Mutating a nanobody against an AMED_5909 family protein

The target is an AMED_5909 family protein from Amycolatopsis: MEKLADAHDDAERRRPEQTAMPSKWIAFHRANARMYERVADIDRGHHHEALYWADRERRNVDEVEAAATLAVPGKERKEERHG

The starting nanobody, numbered sequentially like the target: QVQLQESGGGLVQAGGSLRLSCAASGRLFRMLLMGWFRQAPGKEREFVAAITRRLGIMKYVDSVKGRFTISRDNSKNTVYLEMNSLKPEDTAVYYCGAFFLRRGPDGKPERYVYWGQGTQVTVSS

The two are predicted to dock like this:
Amino acid sequence: MEKLADAHDDAERRRPEQTAMPSKWIAFHRANARMYERVADIDRGHHHEALYWADRERRNVDEVEAAATLAVPGKERKEERHG
Amino acid sequence: QVQLQESGGGLVQAGGSLRLSCAASGRLFRMLLMGWFRQAPGKEREFVAAITRRLGIMKYVDSVKGRFTISRDNSKNTVYLEMNSLKPEDTAVYYCGAFFLRRGPDGKPERYVYWGQGTQVTVSS
């Protein structure tokens, strides 16, 4: 994968079905983040944009993980008071 | 400093509707996700509904699916919980929460929450 545009096309081609399990979505976003990091080092004209997309994919992993754990009844979260 | 402010609670008859609002500071609104939890007297605080910031993933506890709808309005930094077909068992204090992650030196994520002060919902038969 050498160009940012090709990375975008590859990510869209591999996109899971909307109903796929959270684990499949997590793997997808992690793979995308690694792909965009590699592209940032190769496609020098798009270095900062590729890093931006890598960061977006990592943040998407965090969201899928957090949503998956909130659906389970019980105390899986750490509370913090603030003032 | 109030950074999460719930509103919209009250007394309603069974079968009725209420809309809860949670106005957040911009910093808290941009966190990983926001949601609603509730606590009835003598019970532990339980998850009701949540919506994630970027992907808009919505989750509900089974007992409210089809009756409650969570949404967010980015222009007002506000999360809503539309509650329809209310039942006496929905009676509780409803808390808005904003969730974020912190990664310690070991790189492992821990999840933290800021809570609002809560709003009372009472459903009479």

Every structure and binding outcome here is a computational prediction, not a measurement.

The first mutant changes the nanobody with Leu33Phe, Arg53Tyr and Val113Ile. Leu33 rests on the target's Ala66 and Leu70, Arg53's backbone hydrogen-bonds to target Glu63, and Val113 has no steady contact. Versus the starting design, this is probably an equally good binder, so the start is kept. Phe33 covers the same patch, Ile113 reaches target Glu76, and Tyr53 keeps the bond, which does not involve its side chain.

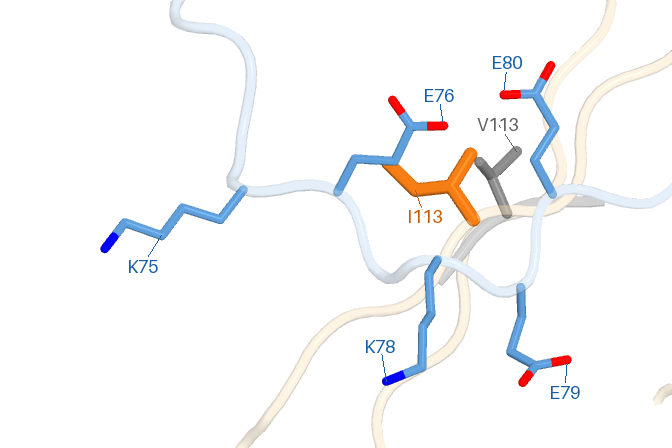
Val113Ile near target Glu76, with the old side chain gray, the new one orange and target residues blue. The close-ups each come from a single predicted structure, whose polar contacts are dashed; some don't hold up in repeat predictions, and the text doesn't count them.

Next come Arg54Gln, Lys59Trp, Arg103Lys and Arg111Asp. On the target, Arg54 touches Arg56, Arg59, Asn60 and Glu63, Lys59 touches Ala67, Arg103 forms a salt bridge with Asp62, and Arg111 hydrogen-bonds to Ala66 and Thr69. The predicted affinity trails that of the start. The nanobody shifts, and although Trp59 gains packing and Asp111 pairs with target Lys75, Lys103 misses Asp62. Losing that charge pair may contribute.

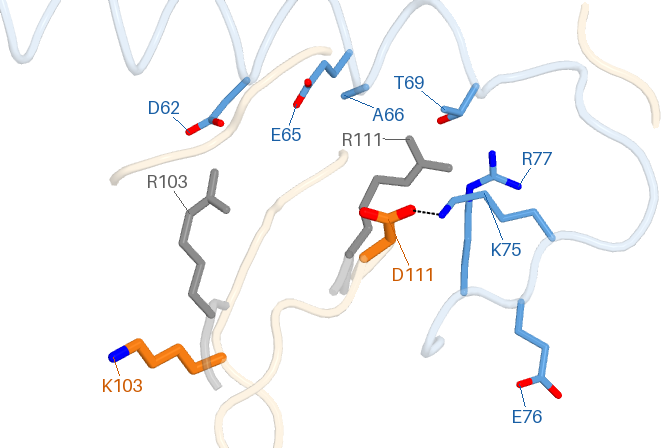
Arg111Asp and Arg103Lys with target Asp62, Thr69 and Lys75.

Glu110Val, Tyr112Phe and Tyr114Gly replace three CDR3 residues that have no steady target contact. Predicted affinity goes down. Val110 meets target Ala66, but the pose moves and the nanobody's Leu101 and Arg103 both leave target Asp62. The replaced residues may help shape the loop.

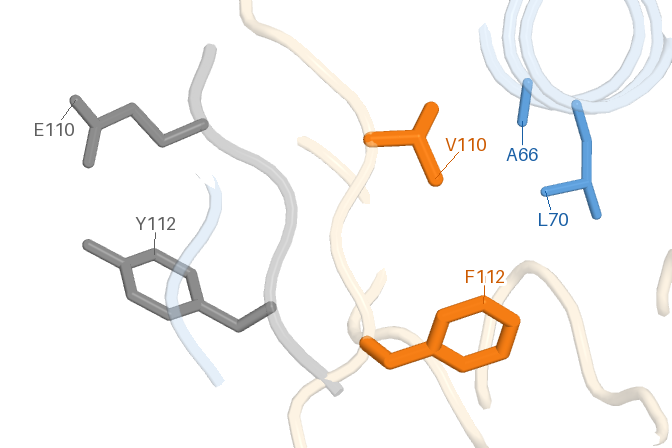
Tyr112Phe and Glu110Val with target Ala66 and Leu70, the old binder overlaid on the new pose.

Leu33Trp and Lys59Arg alter the contacts with target Ala66, Leu70 and Ala67, while Tyr112Trp and Tyr114Phe change two non-contacting residues. With these introduced, the predicted verdict is impaired binding. Arg59 bonds to the backbone of target Ala67 and the new CDR3 rings find contacts, but Trp33 only grazes Ala66 and the salt bridge to Asp62 breaks. Tryptophan may be too large where leucine and phenylalanine fit.

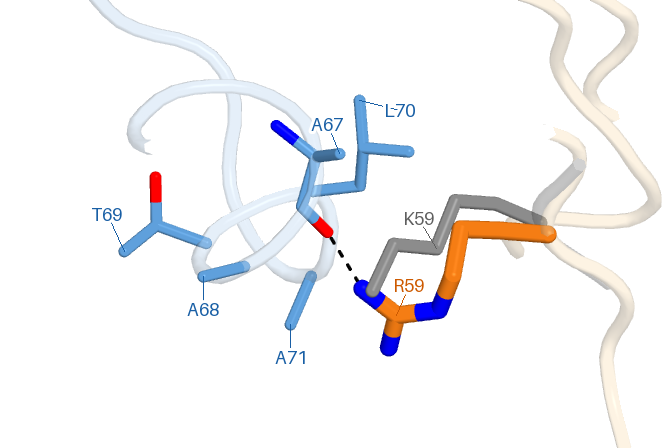
Lys59Arg beside target Ala67 and Leu70.

Another mutant combines Leu32His, Ala50Val and Thr52His. Leu32 lies against target Asp62, Glu63 and Ala66, Ala50 touches Leu70, and Thr52 hydrogen-bonds to Glu63. Carrying these, the nanobody is probably much weaker than the start. Val50 and His52 keep their partners, but His32 hardly reaches the target and Arg53 loses its backbone bond to Glu63. The rigid, polar rings may sit poorly against this helix.

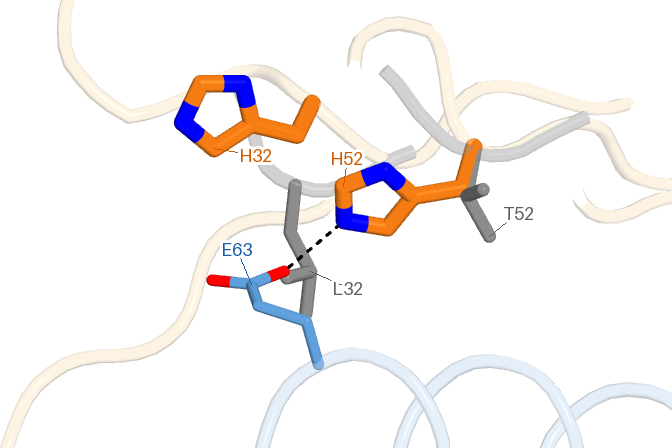
Leu32His and Thr52His around target Glu63, the old binder overlaid on the new pose.

Then come Leu55His, Lys59Ile, Phe100Arg and Arg103Ala. Leu55 packs against target Asn60 and Glu63, Lys59 touches Ala67, Phe100 has no steady contact, and Arg103 pairs with Asp62. Versus the best design so far, this is probably a far weaker binder. No reliable pose emerges, so contacts cannot explain why, although alanine cannot form the salt bridge.

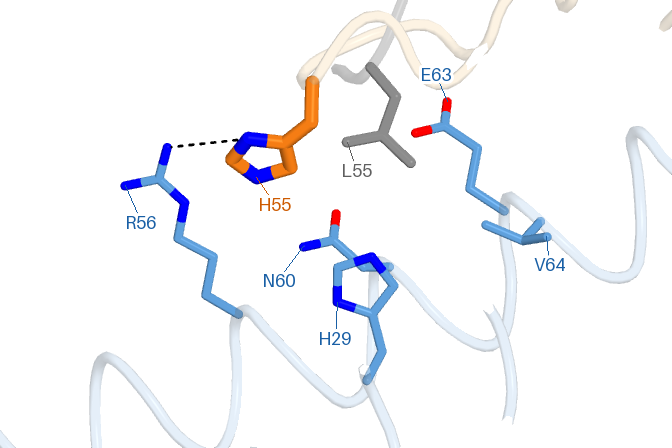
Leu55His near target Asn60 and Glu63.

Leu55Gln, Phe100Leu, Arg111Trp and Tyr112Ser replace the leucine on target Asn60 and Glu63, the arginine bonded to Ala66 and Thr69, and two non-contacting aromatics. The computed affinity falls far short of the start's. The binding position is too uncertain to assign blame.

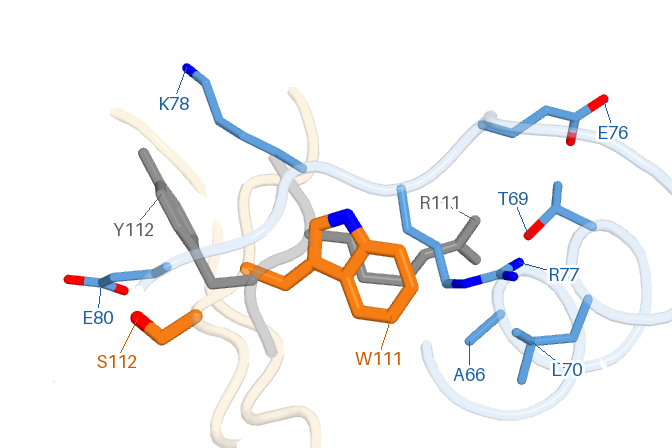
Arg111Trp and Tyr112Ser near target Ala66 and Thr69, the mutant overlaid on the earlier pose.

Leu32Phe, Leu55Phe, Phe100Asn and Arg103Asn change both leucines flanking target Glu63, the non-contacting Phe100, and Asp62's salt-bridge partner. Predicted affinity drops sharply, again without a trustworthy pose. Crowding around Glu63 and the lost charge are possible causes, though neither is isolated.

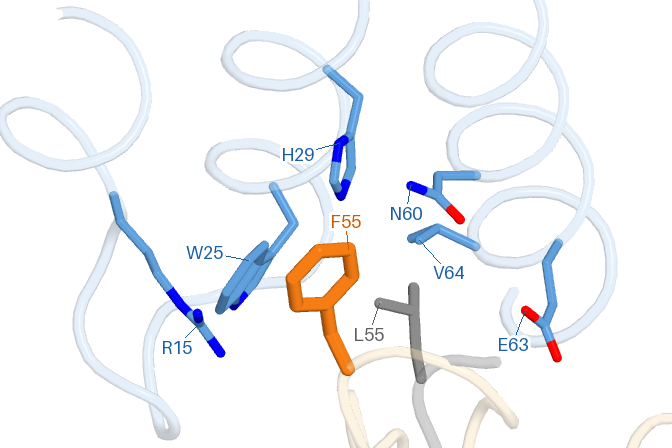
Leu55Phe near target Asn60, Glu63 and Val64.

The next set is Leu55Glu, Gly56Leu, Ile57Leu and Tyr114Thr. Leu55 sits on target Asn60 and Glu63, Gly56 brushes Glu63, Ile57 touches Val64, and Tyr114 has no steady partner. If these go in, binding is expected to suffer. The pose shifts, with Glu55 pairing with target Arg15 and Leu56 bonding to Gln18, while the hydrogen bonds from Thr52 to Glu63 and Arg54 to Asn60 disappear. The new contacts apparently do not repay that loss.

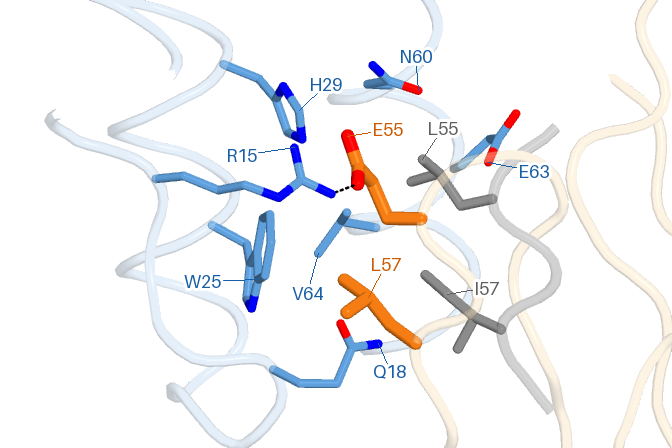
Leu55Glu and Ile57Leu with target Arg15, Trp25, Glu63 and Val64.

Leu32Ala and Leu33Ala shorten the side chains covering target Asp62, Glu63, Ala66 and Leu70. They come with Arg54Tyr and Arg111Asn, at the arginines bonded to target Asn60 and Thr69, respectively. Carrying all four, the nanobody probably binds much more weakly. Asn111 still bonds to Thr69, but Tyr54 keeps only Glu63 and both alanines barely reach the helix. Lost hydrophobic packing is a likely contributor.

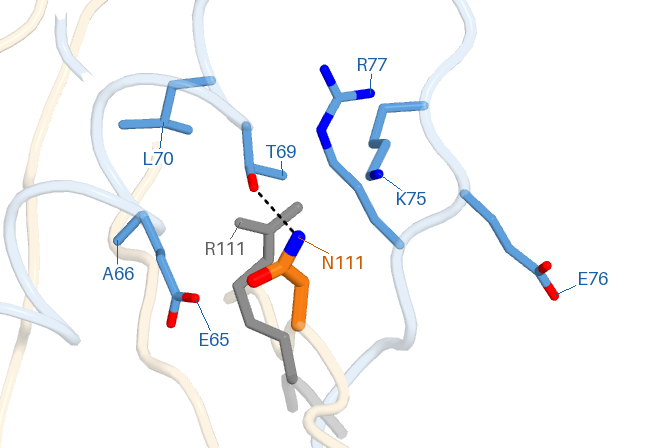
Arg111Asn near target Ala66 and Thr69.

Thr52His, Ile57Trp and Phe100Asn replace a hydrogen-bond partner of target Glu63, the contact with Val64, and a non-contacting ring. Versus the start, this is probably a far weaker binder, with no dependable pose. Every mutant that puts histidine at 52 has fared badly, but always alongside other changes.

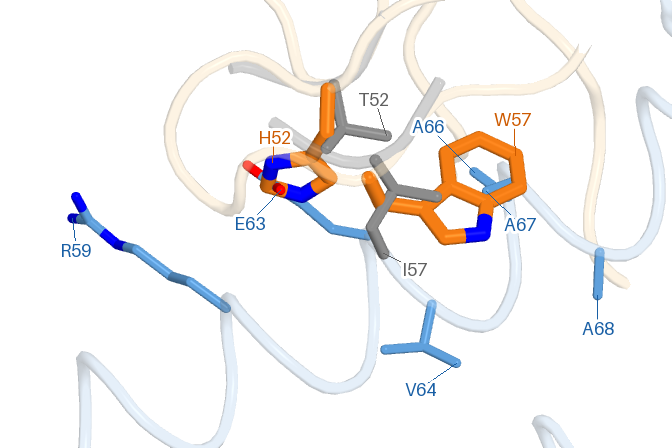
Ile57Trp and Thr52His near target Glu63 and Val64, the mutant overlaid on the earlier pose.

Now take Arg54Gln, Arg111Asn and Tyr114Leu. Arg54 bonds to target Asn60 and Glu63 but lies near the like-charged Arg56, Arg111 bonds to Ala66 and Thr69, and Tyr114 has no steady contact. The predicted affinity exceeds the start's, making this the best design so far, and all three mutations carry forward. Gln54 keeps both bonds and adds one to the backbone of target Arg56, plausibly also relieving repulsion. The pose shifts, Asn111 and Val113 form backbone bonds with target Lys78, and Leu114 touches His82. Gln54 and Asn111 each appeared in a weaker mutant, so context seems to matter.

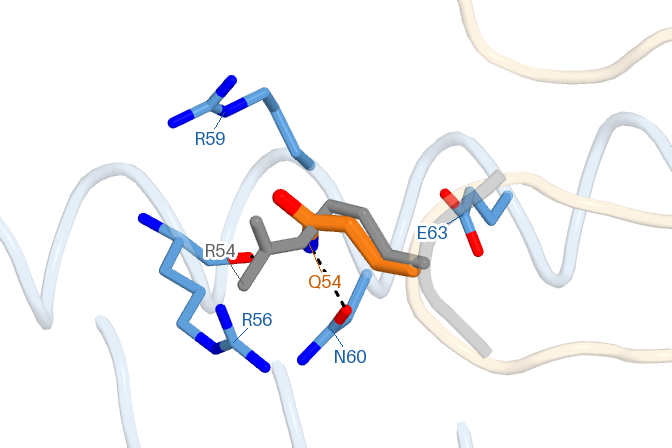
Arg54Gln among target Arg56, Arg59, Asn60 and Glu63.

Onto this design go Ala50Trp, Leu55Ala, Leu101Lys and Val113Arg. Ala50 skims target Leu70, Leu55 touches Asn60, Leu101 touches Asp62, and Val113 runs along Lys78 to Glu80. Predicted affinity goes down steeply. Arg113 pairs with target Glu76 and Ala55 keeps its contacts, but Lys101 only grazes Asp62, and the nanobody loses Phe47 on Leu70, Thr52 on Glu63 and Ile57 on Val64. Bulky Trp50 may be pushing the helix out of place.

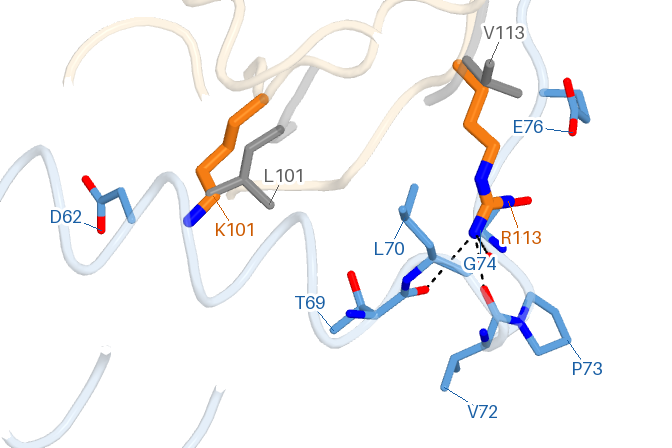
Val113Arg and Leu101Lys with target Glu76 and Asp62, the old binder overlaid on the new pose.

Arg53Ala, Gly104Tyr, Val113Asp and Leu114Tyr follow. Arg53's backbone bonds to target Glu63, Gly104 makes no steady contact, Val113 lies along Lys78 to Glu80, and Leu114 touches His82. With these introduced, the predicted verdict is severe impairment. No convincing pose is found, so repulsion between Asp113 and target Glu79 and Glu80 is only a guess.

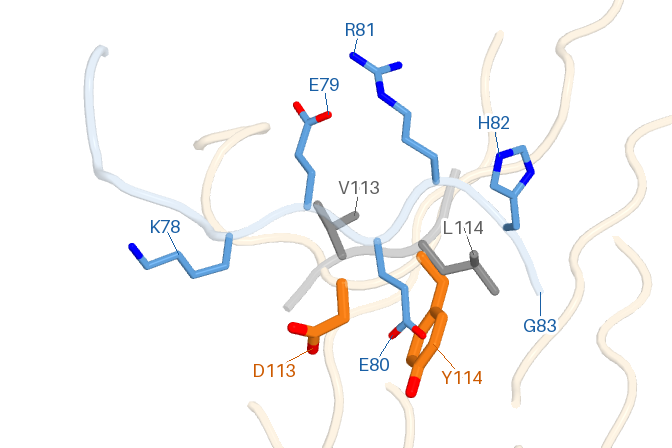
Val113Asp and Leu114Tyr near target Glu79, Glu80 and His82, the mutant overlaid on the earlier pose.

Another combination is Arg53Ser, Phe99Ile, Leu101Lys and Val113Met. Arg53 holds target Glu63 through its backbone, Phe99 touches Arg77, Leu101 touches Asp62, and Val113 follows Lys78 to Glu80. Carrying these, the nanobody is probably stronger than the best design so far, and all four are kept. In the shifted pose, Ser53 retains the backbone bond and Lys101 both packs against Asp62 and forms a salt bridge with it, while Ile99 and Met113 contribute little contact. That bridge may explain the gain, though Lys101 did not form it in the mutant with Trp50.

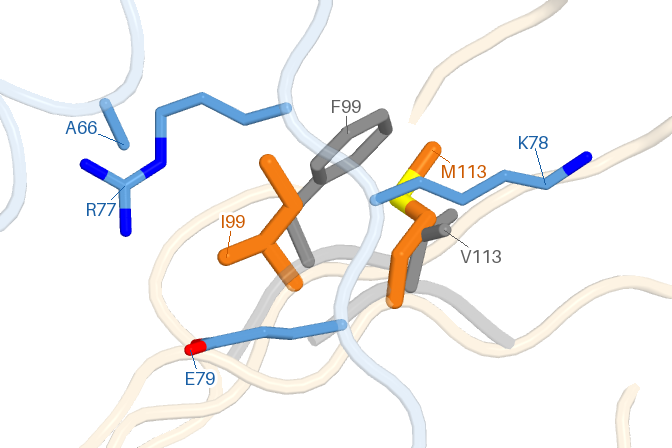
Val113Met and Phe99Ile near target Arg77, Lys78 and Glu79.

Met31Leu, Phe100Ile and Leu114Tyr change residues with no steady contact in the current pose. Versus the best design so far, this is probably an equally good binder, and it is not adopted. The pose shifts, Leu31 brushes target Glu63, and Tyr114 and Arg102 engage target Glu80, with no evident benefit. Phenylalanine at 100 appears dispensable here.

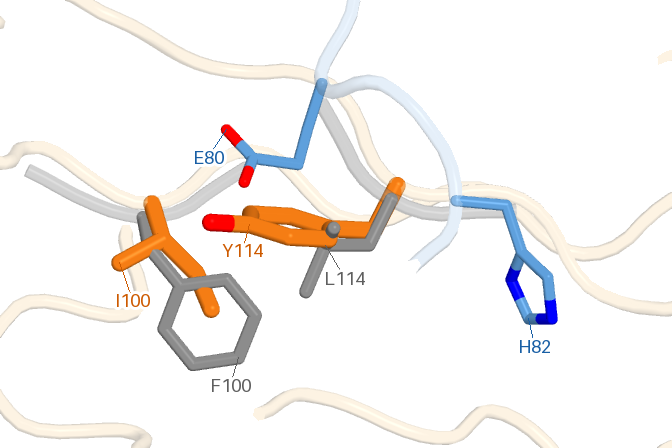
Leu114Tyr and Phe100Ile with target Glu80 and His82.

Next are Lys59Met, Lys101His, Glu110Arg and Met113Lys. Lys59 touches target Ala67, Lys101 and Glu110 form salt bridges with Asp62 and Arg81, respectively, and Met113 grazes Glu80. The modelled affinity lags far behind that of the best design so far. Met59 adds target Leu70 and Lys113 meets Glu79, but the pose moves and both bridges vanish. That is a likely cause, since histidine is mostly neutral and Arg110 shares Arg81's charge.

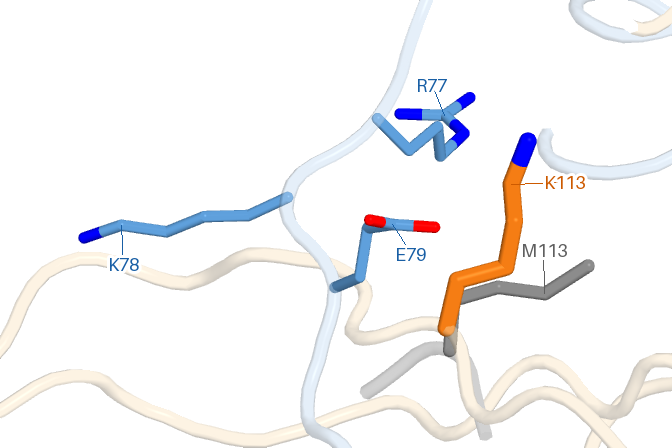
Met113Lys near target Lys78 and Glu79.

Ile57Met, Lys108Ser and Leu114Tyr change the contact with target Val64 and two residues without steady partners. Predicted affinity falls sharply, and no credible pose remains to explain it. Tyr114 was tolerated earlier on this design, which casts suspicion on the other two mutations.

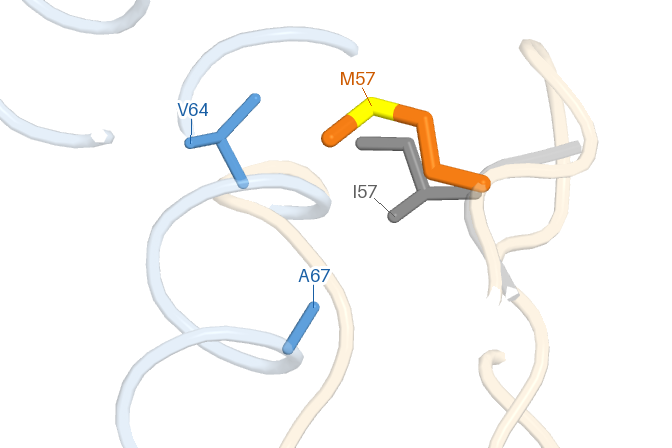
Ile57Met near target Val64 and Ala67, the mutant overlaid on the earlier pose.

The best design overall carries Arg53Ser, Arg54Gln, Phe99Ile, Leu101Lys, Arg111Asn, Val113Met and Tyr114Leu. It is predicted to bind better than the start, with moderate confidence in its interface: QVQLQESGGGLVQAGGSLRLSCAASGRLFRMLLMGWFRQAPGKEREFVAAITSQLGIMKYVDSVKGRFTISRDNSKNTVYLEMNSLKPEDTAVYYCGAIFKRRGPDGKPENYMLWGQGTQVTVSS

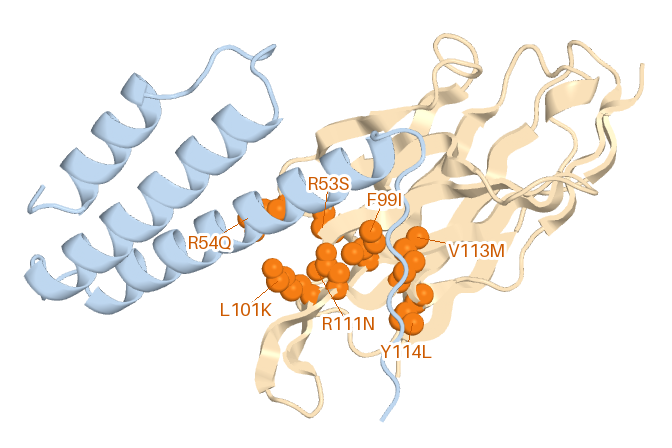
The final complex, with the target pale blue, the binder pale orange and side chains that differ from the start as orange spheres.

The predictions favor a nanobody that holds target Glu63 with Thr52 and the backbone of positions 53 to 55, with neutral, polar glutamine at 54 bonding to target Arg56, Arg59 and Asn60. They favor medium-sized hydrophobic side chains along the helix: Leu32 and Leu33 over target Ala66, Leu55 on Asn60 and Ile57 on Val64, with Leu33, Phe37 and Phe47 gathered around Leu70. Complementary charges complete the interface, with Lys101 meeting target Asp62, Glu110 meeting Arg81 and Arg30 meeting Asp55.

Since mutations always came in groups, the warnings are tentative. The predictions disfavor tryptophan at 33, 50 or 57, histidine at 32 or 52, trimming both CDR1 leucines to alanine, replacing Leu55, and leaving target Asp62 without a positive partner. Extra peripheral contacts do not appear to make up for a loosened hold on the target helix.